Q: What is the target?

A: A gamma-glutamylcyclotransferase AIG2-like domain-containing protein from an unclassified Candidatus Hadarchaeia organism, possibly just one domain of it.

Q: Here is the target sequence: MKGRVLFAYEEDIKGVGSGWQFYHIFKKPPHKHEGHVILGRDALKLKGDDGLEANIPYGKIKGLYLGFDEIFKRRMSIFRPLRIRYQTDGGKDTVYLFVGFHRAMYLFSLRAWPIPKTKNGIWLDALKRKV

And the starting 84-residue minibinder: SDLEEYFSYVANNESFPEDIRMLARSLVDGFRLADAIRKQIAETEDEEDAAELREILEDAYMLIRDGLKFFAKLYAEYLRRKGQ

Structure prediction before any mutation:
């Protein structure tokens, strides 16, 4: 299972300036990277178009949560992030995902005005079966 | 709406600074999104789905309101710089 993804680590979200949300909030959620997410056999893989890669073995995932939190707050996005907390050699990482986000879904349809959604729920369910 | 037309005008007028134009574009997107959500709620029969859409709509209104306040601040600063 593979999808387009917008994603950011906790430190990236903490660095979002006070003005950013006012300029972009209705177009797409805050993110640092855009790329692909792959539900692999043994690991979740993140591949940013900018060359950032993360390989997250399912056994290293310590938490899955669909929603806002103390870092990615309710007023930062219309869309709920999929939060993944996982163990690394350097400690713990927290990453926020928006899988299958497509801006055109709510800009170009006249008959089926899209509900502003991501595929985050589908990916949460799939990840829960692997963890 | 009159507000959507005004901010569309601002967003497309190169005589305004880029930060004001970008914010005006964002507000246009917000008005359109809120309108889309309202229409979707009217077509949604599942009450759980409709309730979720109403929460999203409420968030969109709050974000639009915050954006309007920020625009008023930036626009007032622009007028001060332009006037003197």
């Amino acid at each position: 299972m593979k999808g387009r993804v917008l994603f950011a680590y906790e430190e990236d979200i903490k660095g979002v300036g006070s003005g950013w949300q006012f300029y972009h909030i209705f177009k797409k959620p805050p993110h640092k990277h855009e790329g692909h997410v792959i539900l692999g056999r043994d690991a979740l893989k993140l591949k940013g178009d900018d060359g950032l890669e993360a390989n997250i073995p399912y056994g290293k995932i310590k938490g899955l949560y669909l929603g806002f939190d103390e870092i990615f707050k309710r007023r930062m996005s219309i869309f709920r992030p999929l939060r993944i907390r996982y163990q690394t050699d350097g400690g713990k990482d927290t990453v926020y995902l928006f899988v299958g986000f497509h801006r055109a879904m709510y800009l170009f349809s006249l008959r089926a005005w899209p509900i502003p959604k991501t595929k985050n729920g589908i990916w949460l369910d799939a990840l829960k079966r692997k963890v | 709406s009159d507000l959507e037309e005004y901010f569309s005008y601002v967003a497309n007028n190169e005589s305004f600074p880029e930060d004001i134009r970008m914010l005006a574009r964002s507000l246009v997107d917000g008005f359109r999104l809120a309108d889309a959500i309202r229409k979707q709620i009217a077509e949604t029969e599942d009450e759980e789905d409709a309730a979720e859409l109403r929460e999203i709509l409420e968030d969109a209104y709050m974000l639009i309101r915050d954006g309007l306040k920020f625009f008023a601040k930036l626009y007032a600063e622009y007028l001060r710089r332009k006037g003197q």

Where do they meet?

A: Binder helices 2 and 3 face the target's helices and loops around Phe22 to Lys27, Arg74 to Arg80, and Trp113. All structures and outcomes here are computed predictions, untested by experiment. Each round substitutes binder residues in the current lead, initially the starting design.

Q: Would the Asp19→Glu, Leu33→Met variant bind more weakly or more strongly?

A: More strongly, most likely, so it becomes the lead. In helix 2, Leu33 lies against target Ile78, Tyr106 and Pro116; the flexible methionine keeps Ile78 and trades the others for Phe26, a plausible hydrophobic fit. Glu19 loosens the contact with target Tyr23. Neither substitution can be credited alone.

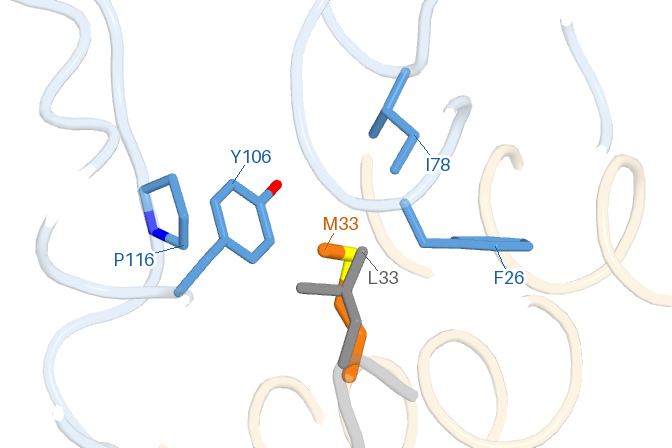
Leu33→Met near target Phe26, Ile78, Tyr106 and Pro116, with the old side chain gray, the new orange and the target blue. Each close-up shows one of several predicted models, with close polar atoms joined by dashes; the discussion ignores those that don't recur across predictions.

Q: Do Ser26→Asp and Asp66→Met leave binding better or worse?

A: Worse, by prediction, with no reliable pose. The binder's Ser26 hydrogen-bonds to the target's Phe22 backbone, and Asp66 forms a salt bridge with target Arg75. Aspartate normally cannot donate a hydrogen bond, and methionine has no charge, so either could be responsible.

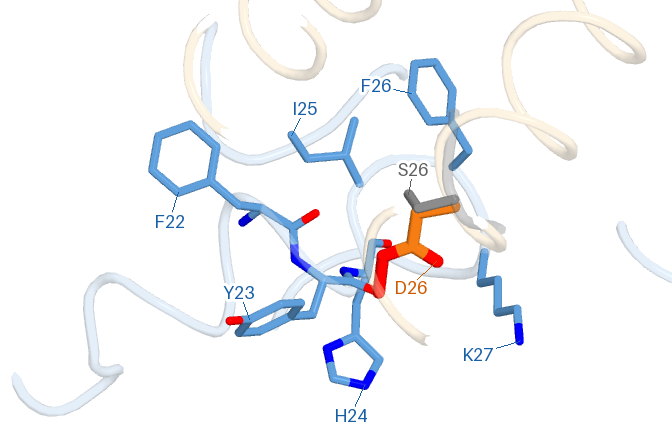
Ser26→Asp beside target Phe22 to Lys27.

Q: Is Lys39→Met worth making?

A: Not for binding; little change is expected, and the lead stays. Lys39 rests on target Trp113, whereas methionine finds no lasting partner and the pose shifts. That contact seems dispensable.

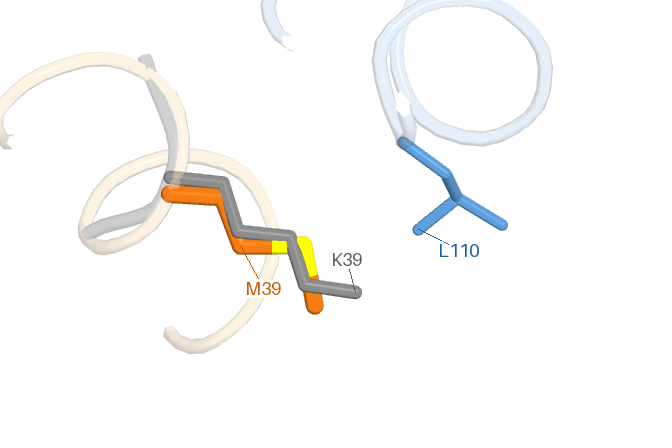
Lys39→Met near target Leu110, with the old binder overlaid on the new pose.

Q: Assume Gln40→Met and Leu63→Val. Is binding predicted to drop?

A: Yes, sharply, and the placement becomes uncertain. Gln40 only grazes target Pro114 and Ile115, but Leu63, in helix 3, nestles among target Ile25, Phe26, Arg75 and Ile78. Valine is shorter, branches near the backbone and suits helices less well, which may contribute.

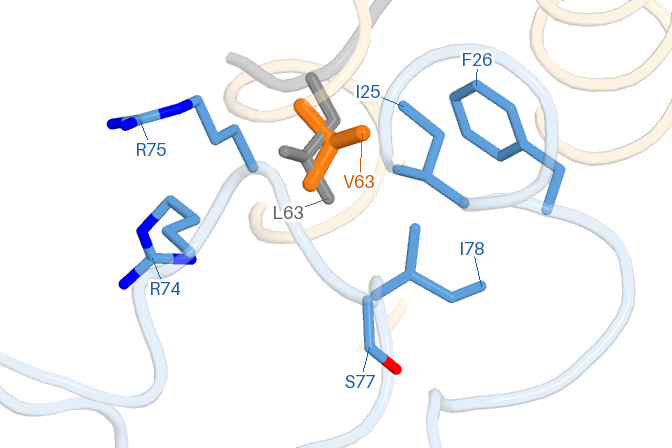
Leu63→Val among target Ile25, Phe26, Arg74, Arg75 and Ile78.

Q: Briefly, Ser26→Asp with Glu55→Asp?

A: Predicted to impair binding, leaving no dependable pose. Glu55 merely brushes target Arg80, while Ser26 bonds to the target backbone. Aspartate at binder position 26 has now featured in both this loss and an earlier one, making it the likelier culprit.

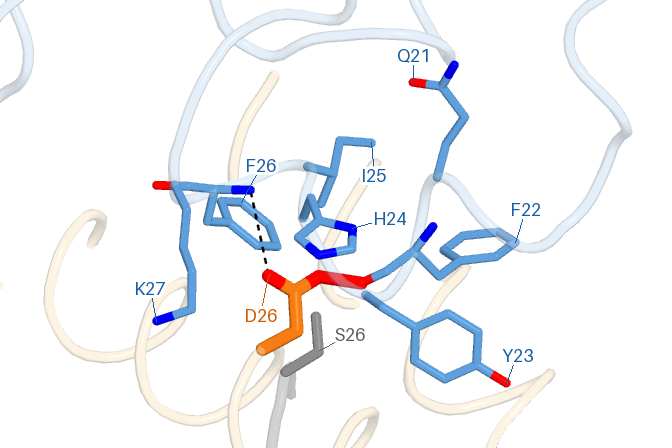
Ser26→Asp beside target Gln21 to Lys27.

Q: Weaker or stronger with Met22→Phe, Gly30→Pro and Glu55→Ser?

A: Much weaker, most likely, with no trustworthy pose. In the lead, Met22 leans on target Tyr23, while Gly30 and Glu55 skim target Phe26 and Arg80. Proline could disrupt helix 2, though its effect is not isolated.

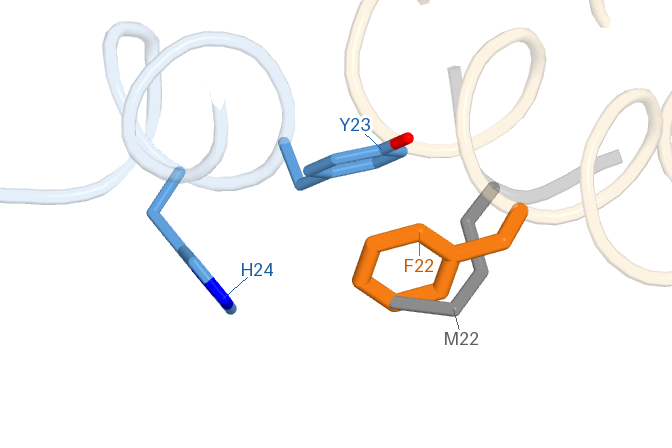
Met22→Phe near target Tyr23 and His24, with the variant overlaid on the earlier pose.

Q: Better or worse with Asp35→Tyr, Glu55→Arg and Asp59→Glu?

A: Worse, the prediction says, and the pose is unresolved. Asp35 hardly reaches target Trp113. Arg55 would put a positive charge near target Arg80, and lengthening Asp59 might disturb its salt bridge with target Arg74.

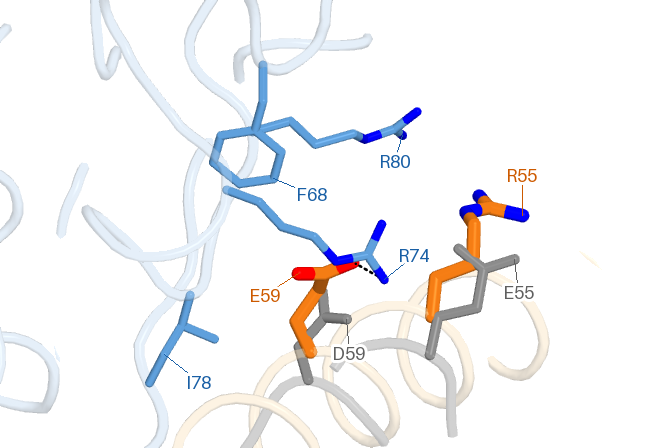
Asp59→Glu and Glu55→Arg near target Phe68, Arg74, Ile78 and Arg80.

Q: Is Ser26→Asn worthwhile?

A: Probably, yes. A gain is predicted, making this the lead. Serine bonds to the backbone of target Phe22; asparagine bonds to that of Gln21, Phe22 and Phe26, and rests against Phe22 and Tyr23. Its amide both donates and accepts hydrogen bonds, which likely suits this exposed backbone. The pose shifts, pairing binder Asp29 with target Lys27 and parting binder Met62 from target Arg74.

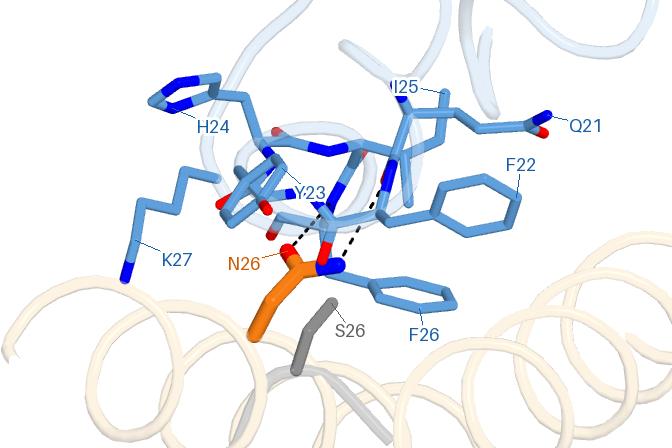
Ser26→Asn beside target Gln21 to Lys27.

Q: Suppose Glu19→Tyr, Gly67→Trp and Phe70→Tyr. Does binding fall?

A: Yes, a steep fall is predicted, without a credible pose. In the lead, Glu19 hydrogen-bonds to target Tyr23, Gly67 sits just off target Phe22, and Phe70 contacts both rings. Every replacement is larger, so crowding is plausible, especially from tryptophan.

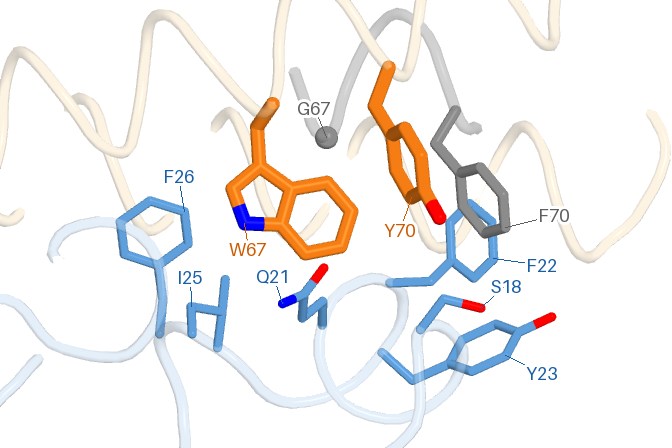
Gly67→Trp and Phe70→Tyr near target Gln21, Phe22, Tyr23 and Phe26.

Q: In short, Asp29→Met with Gly30→Ile?

A: Expected to impair binding severely, with no settled placement. Methionine cannot keep Asp29's salt bridge to target Lys27, and isoleucine adds bulk where Gly30 skims target Phe26. Both replacements tried for that glycine accompany large losses, suggesting little room there.

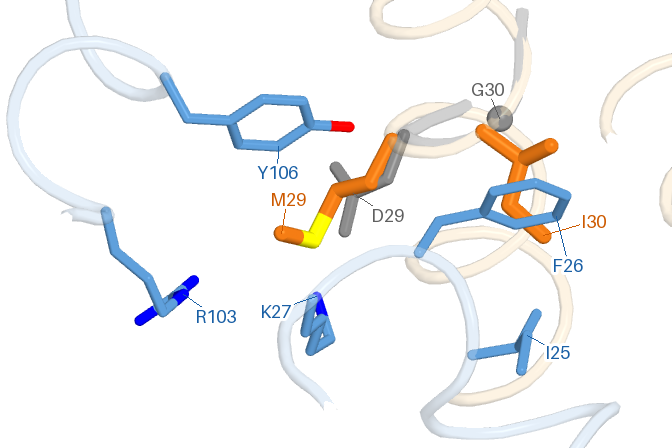
Asp29→Met and Gly30→Ile near target Phe26 and Lys27, with the variant overlaid on the earlier pose.

Q: Would Leu23→Ile, Lys39→Val and Asp66→Glu weaken or strengthen binding?

A: Probably neither, so the lead stands. Ile23 keeps target Tyr23 but loses Phe22, Val39 gives up a faint touch on target Ala112, and Glu66 stays as marginal as Asp66. Binder Ile37 also leaves target Ile115. These contacts appear to tolerate some change.

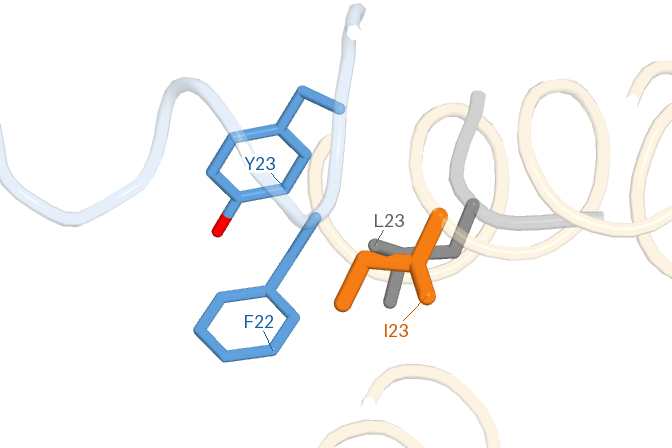
Leu23→Ile near target Phe22 and Tyr23.

Q: Tell me whether Asn26→Gln leaves binding better or worse.

A: Far worse, as modelled. The amide now bonds to the backbone of target Tyr23 and Ile25 instead of Gln21, Phe22 and Phe26. The pose shifts, and binder Leu23 and Phe70 lose target Tyr23. With the same chemistry on a longer side chain, reach appears decisive.

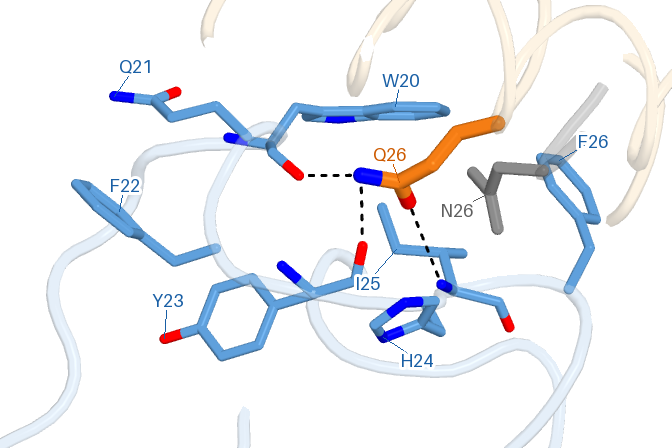
Asn26→Gln beside target Trp20 to Phe26.

Q: Are Met22→Lys, Asn26→Ser and Ile37→Leu worth it?

A: Probably not; a large drop is predicted. Lys22 still meets target Tyr23, but Leu37 loses target Ile115 and the pose moves. Serine keeps the backbone bond to target Phe22 while forfeiting Gln21 and Phe26, probably undoing the earlier gain.

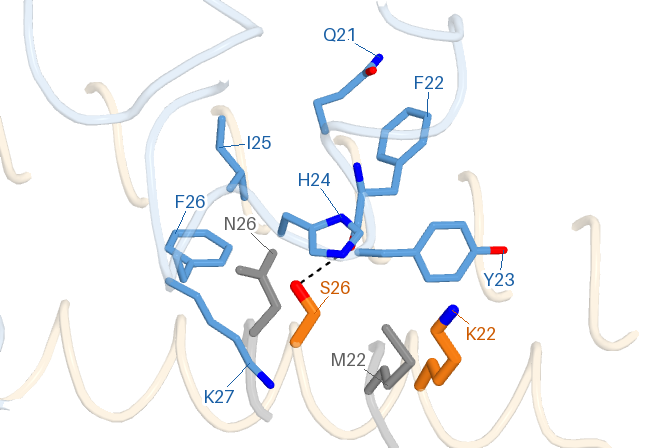
Asn26→Ser and Met22→Lys beside target Gln21 to Lys27.

Q: Assume Arg25→Asp and Leu63→Asn. Is a drop predicted?

A: No, a rise, and this becomes the lead. Arg25 sits near the like-charged target Lys27; aspartate forms a salt bridge with it, a plausible source of the gain. Asn63 keeps target Ile25 and Phe26 but releases Arg75 and Ile78, so a large hydrophobic residue seems unnecessary there. Binder Asn26 also settles against target Phe26.

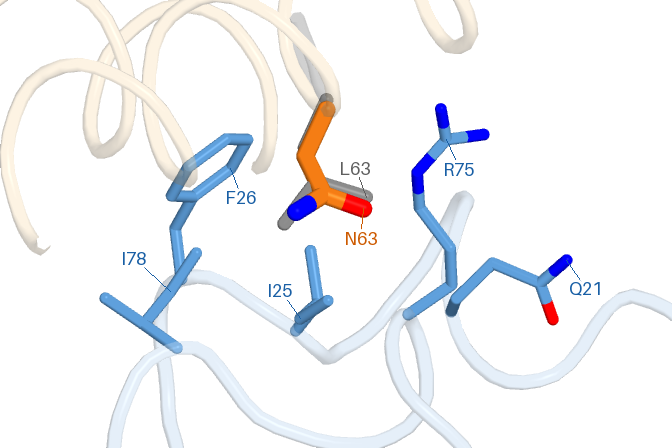
Leu63→Asn among target Gln21, Ile25, Phe26, Arg75 and Ile78.

Q: Briefly, Ile56→Thr, Asp59→Asn and Met62→His?

A: Predicted to improve binding greatly, so all are carried forward. Thr56 adds target Ile78 to the existing Phe79 contact. Asn59 swaps a salt bridge with target Arg74 for hydrogen bonds to Arg74 and the Ile78 backbone, while nestling against Phe68 and Ile78. His62 lies along target Arg74, where methionine only brushed Arg75.

Elsewhere, binder Asp25 and Asp29 close in on target Lys27, and Asp29 reaches Arg111, though binder Asp66 loses its bridge to target Arg75. A closer polar fit along helix 3 may explain the gain, but the credit cannot be divided.

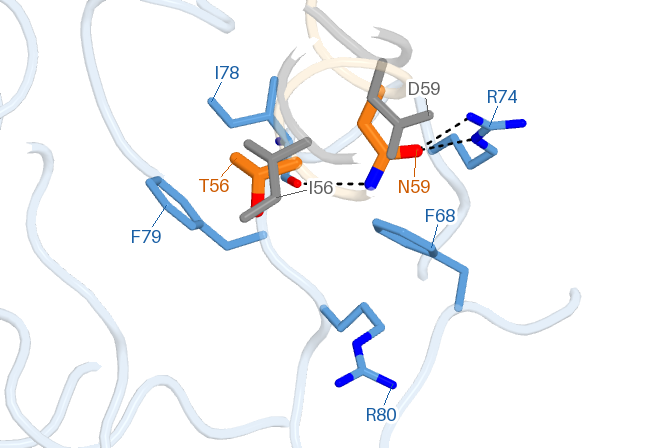
Asp59→Asn and Ile56→Thr near target Phe68, Arg74, Ile78, Phe79 and Arg80.

Q: Weaker or stronger with Glu19→Asp and Asn26→Ser?

A: Much weaker, most likely. The shorter Asp19 loses the hydrogen bond to target Tyr23, and serine again bonds only to the target's Phe22 backbone. Binder Asp25 and Asp29 also loosen against target Lys27 and Arg111, suggesting that Asn26 helps seat its neighbors.

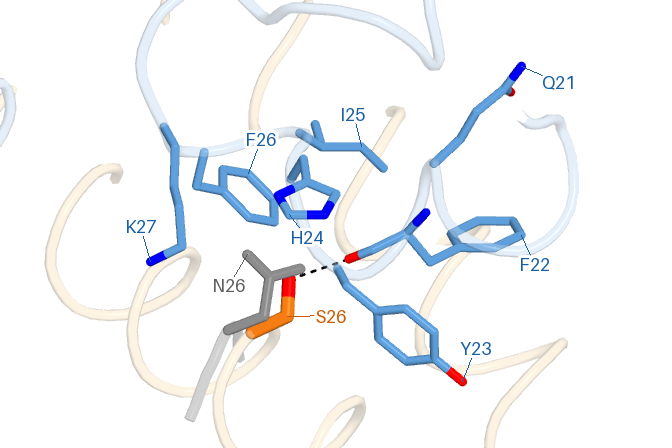
Asn26→Ser beside target Gln21 to Lys27.

Q: Do Glu52→Ala and Asp66→Ile make things better or worse?

A: Predicted binding is worse. Alanine gives up Glu52's salt bridge to target Lys117. Ile66 presses more firmly on target Phe22, and binder Glu58 gains a backbone hydrogen bond with target Arg74, but binder Phe70 loses target Tyr23. The new contacts apparently fail to compensate.

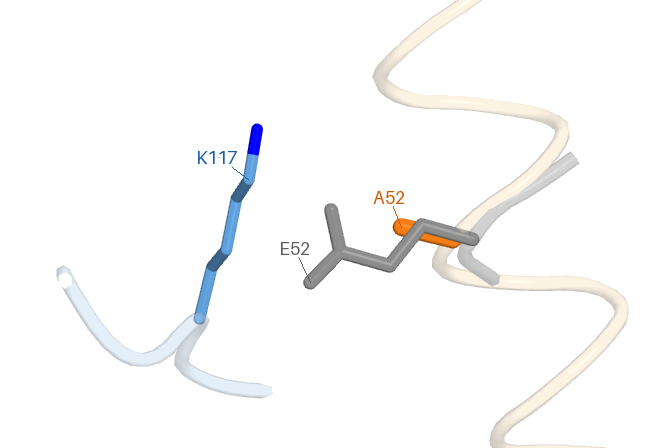
Glu52→Ala near target Lys117.

Q: What about Glu19→Ile, Asn26→Asp and Glu43→Tyr? Worth it?

A: Probably not; binding is predicted to fall heavily. Ile19 leaves target Tyr23 for Trp20, while Tyr43 keeps target Trp113. Asp26 retains the backbone bond to target Phe26 but loses Gln21 and Phe22, consistent with lacking a donor. Binder Asp29 and Glu52 also lose their links to target Arg111 and Lys117.

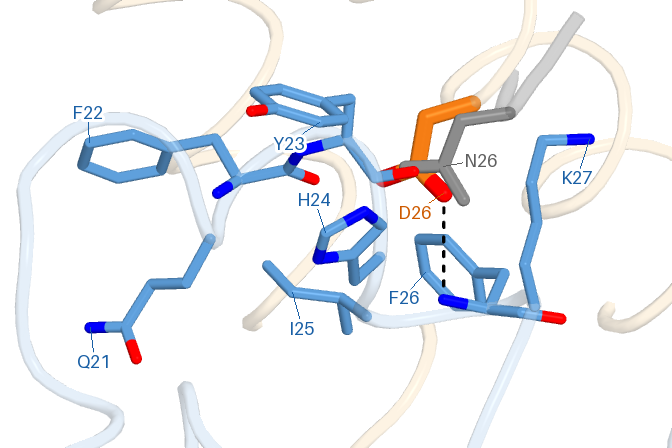
Asn26→Asp beside target Gln21 to Lys27.

Q: Assume Glu19→Asn and Glu55→Asp. Does binding drop?

A: No, it is predicted to stay about level, and the lead is unchanged. Asp55 preserves the salt bridge to target Arg80. Asn19 touches target Tyr23 without the hydrogen bond, and binder Asp29 slips from target Arg111. Neither loss seems costly, which points further toward Asn26 in the earlier drops.

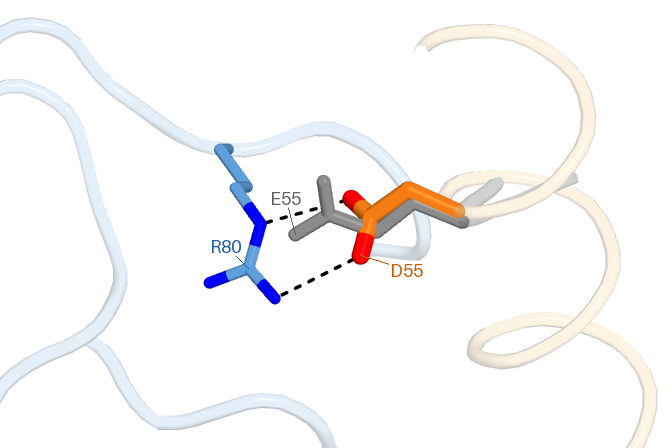
Glu55→Asp near target Arg80.

Q: Which design is best overall?

A: The lead from round 15, predicted to bind far better than the start, with a confidently modelled interface. It carries Asp19→Glu, Arg25→Asp, Ser26→Asn, Leu33→Met, Ile56→Thr, Asp59→Asn, Met62→His and Leu63→Asn.

Its sequence: SDLEEYFSYVANNESFPEEIRMLADNLVDGFRMADAIRKQIAETEDEEDAAELRETLENAYHNIRDGLKFFAKLYAEYLRRKGQ

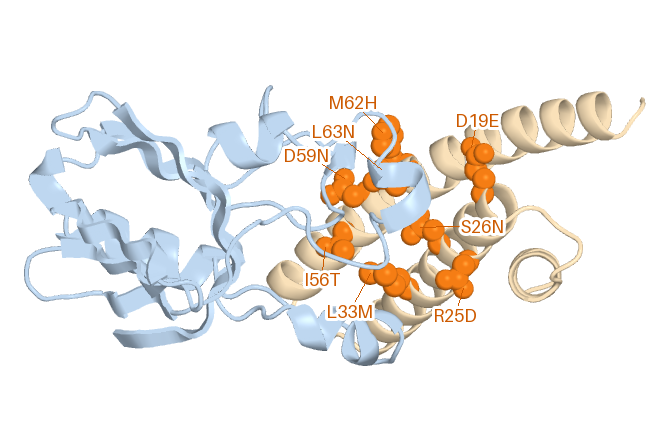
The final complex, target pale blue and binder pale orange, with side chains that differ from the start as orange spheres.

Q: What does this target want from a binder?

A: The predictions most clearly favor asparagine at binder position 26, bonding to the target backbone at Gln21, Phe22 and Phe26; serine, aspartate and glutamine all fare worse. On helix 3 they favor, as a group, polar Thr56, Asn59, His62 and Asn63, along target Arg74, Ile78, Phe79 and Phe26.

Acidic residues at binder positions 25, 29, 52 and 55 complement target Lys27, Arg111, Lys117 and Arg80. Hydrophobic Met22, Leu23, Met33, Ile64 and Phe70 cover the target's Phe22, Tyr23 and Phe26 rings. Binder positions 19 and 39 look more forgiving.

On evidence from combined substitutions only, the predictions discourage proline or bulk at the binder's Gly30, bulk at Gly67, valine at position 63, and positive charges facing the target's lysines and arginines.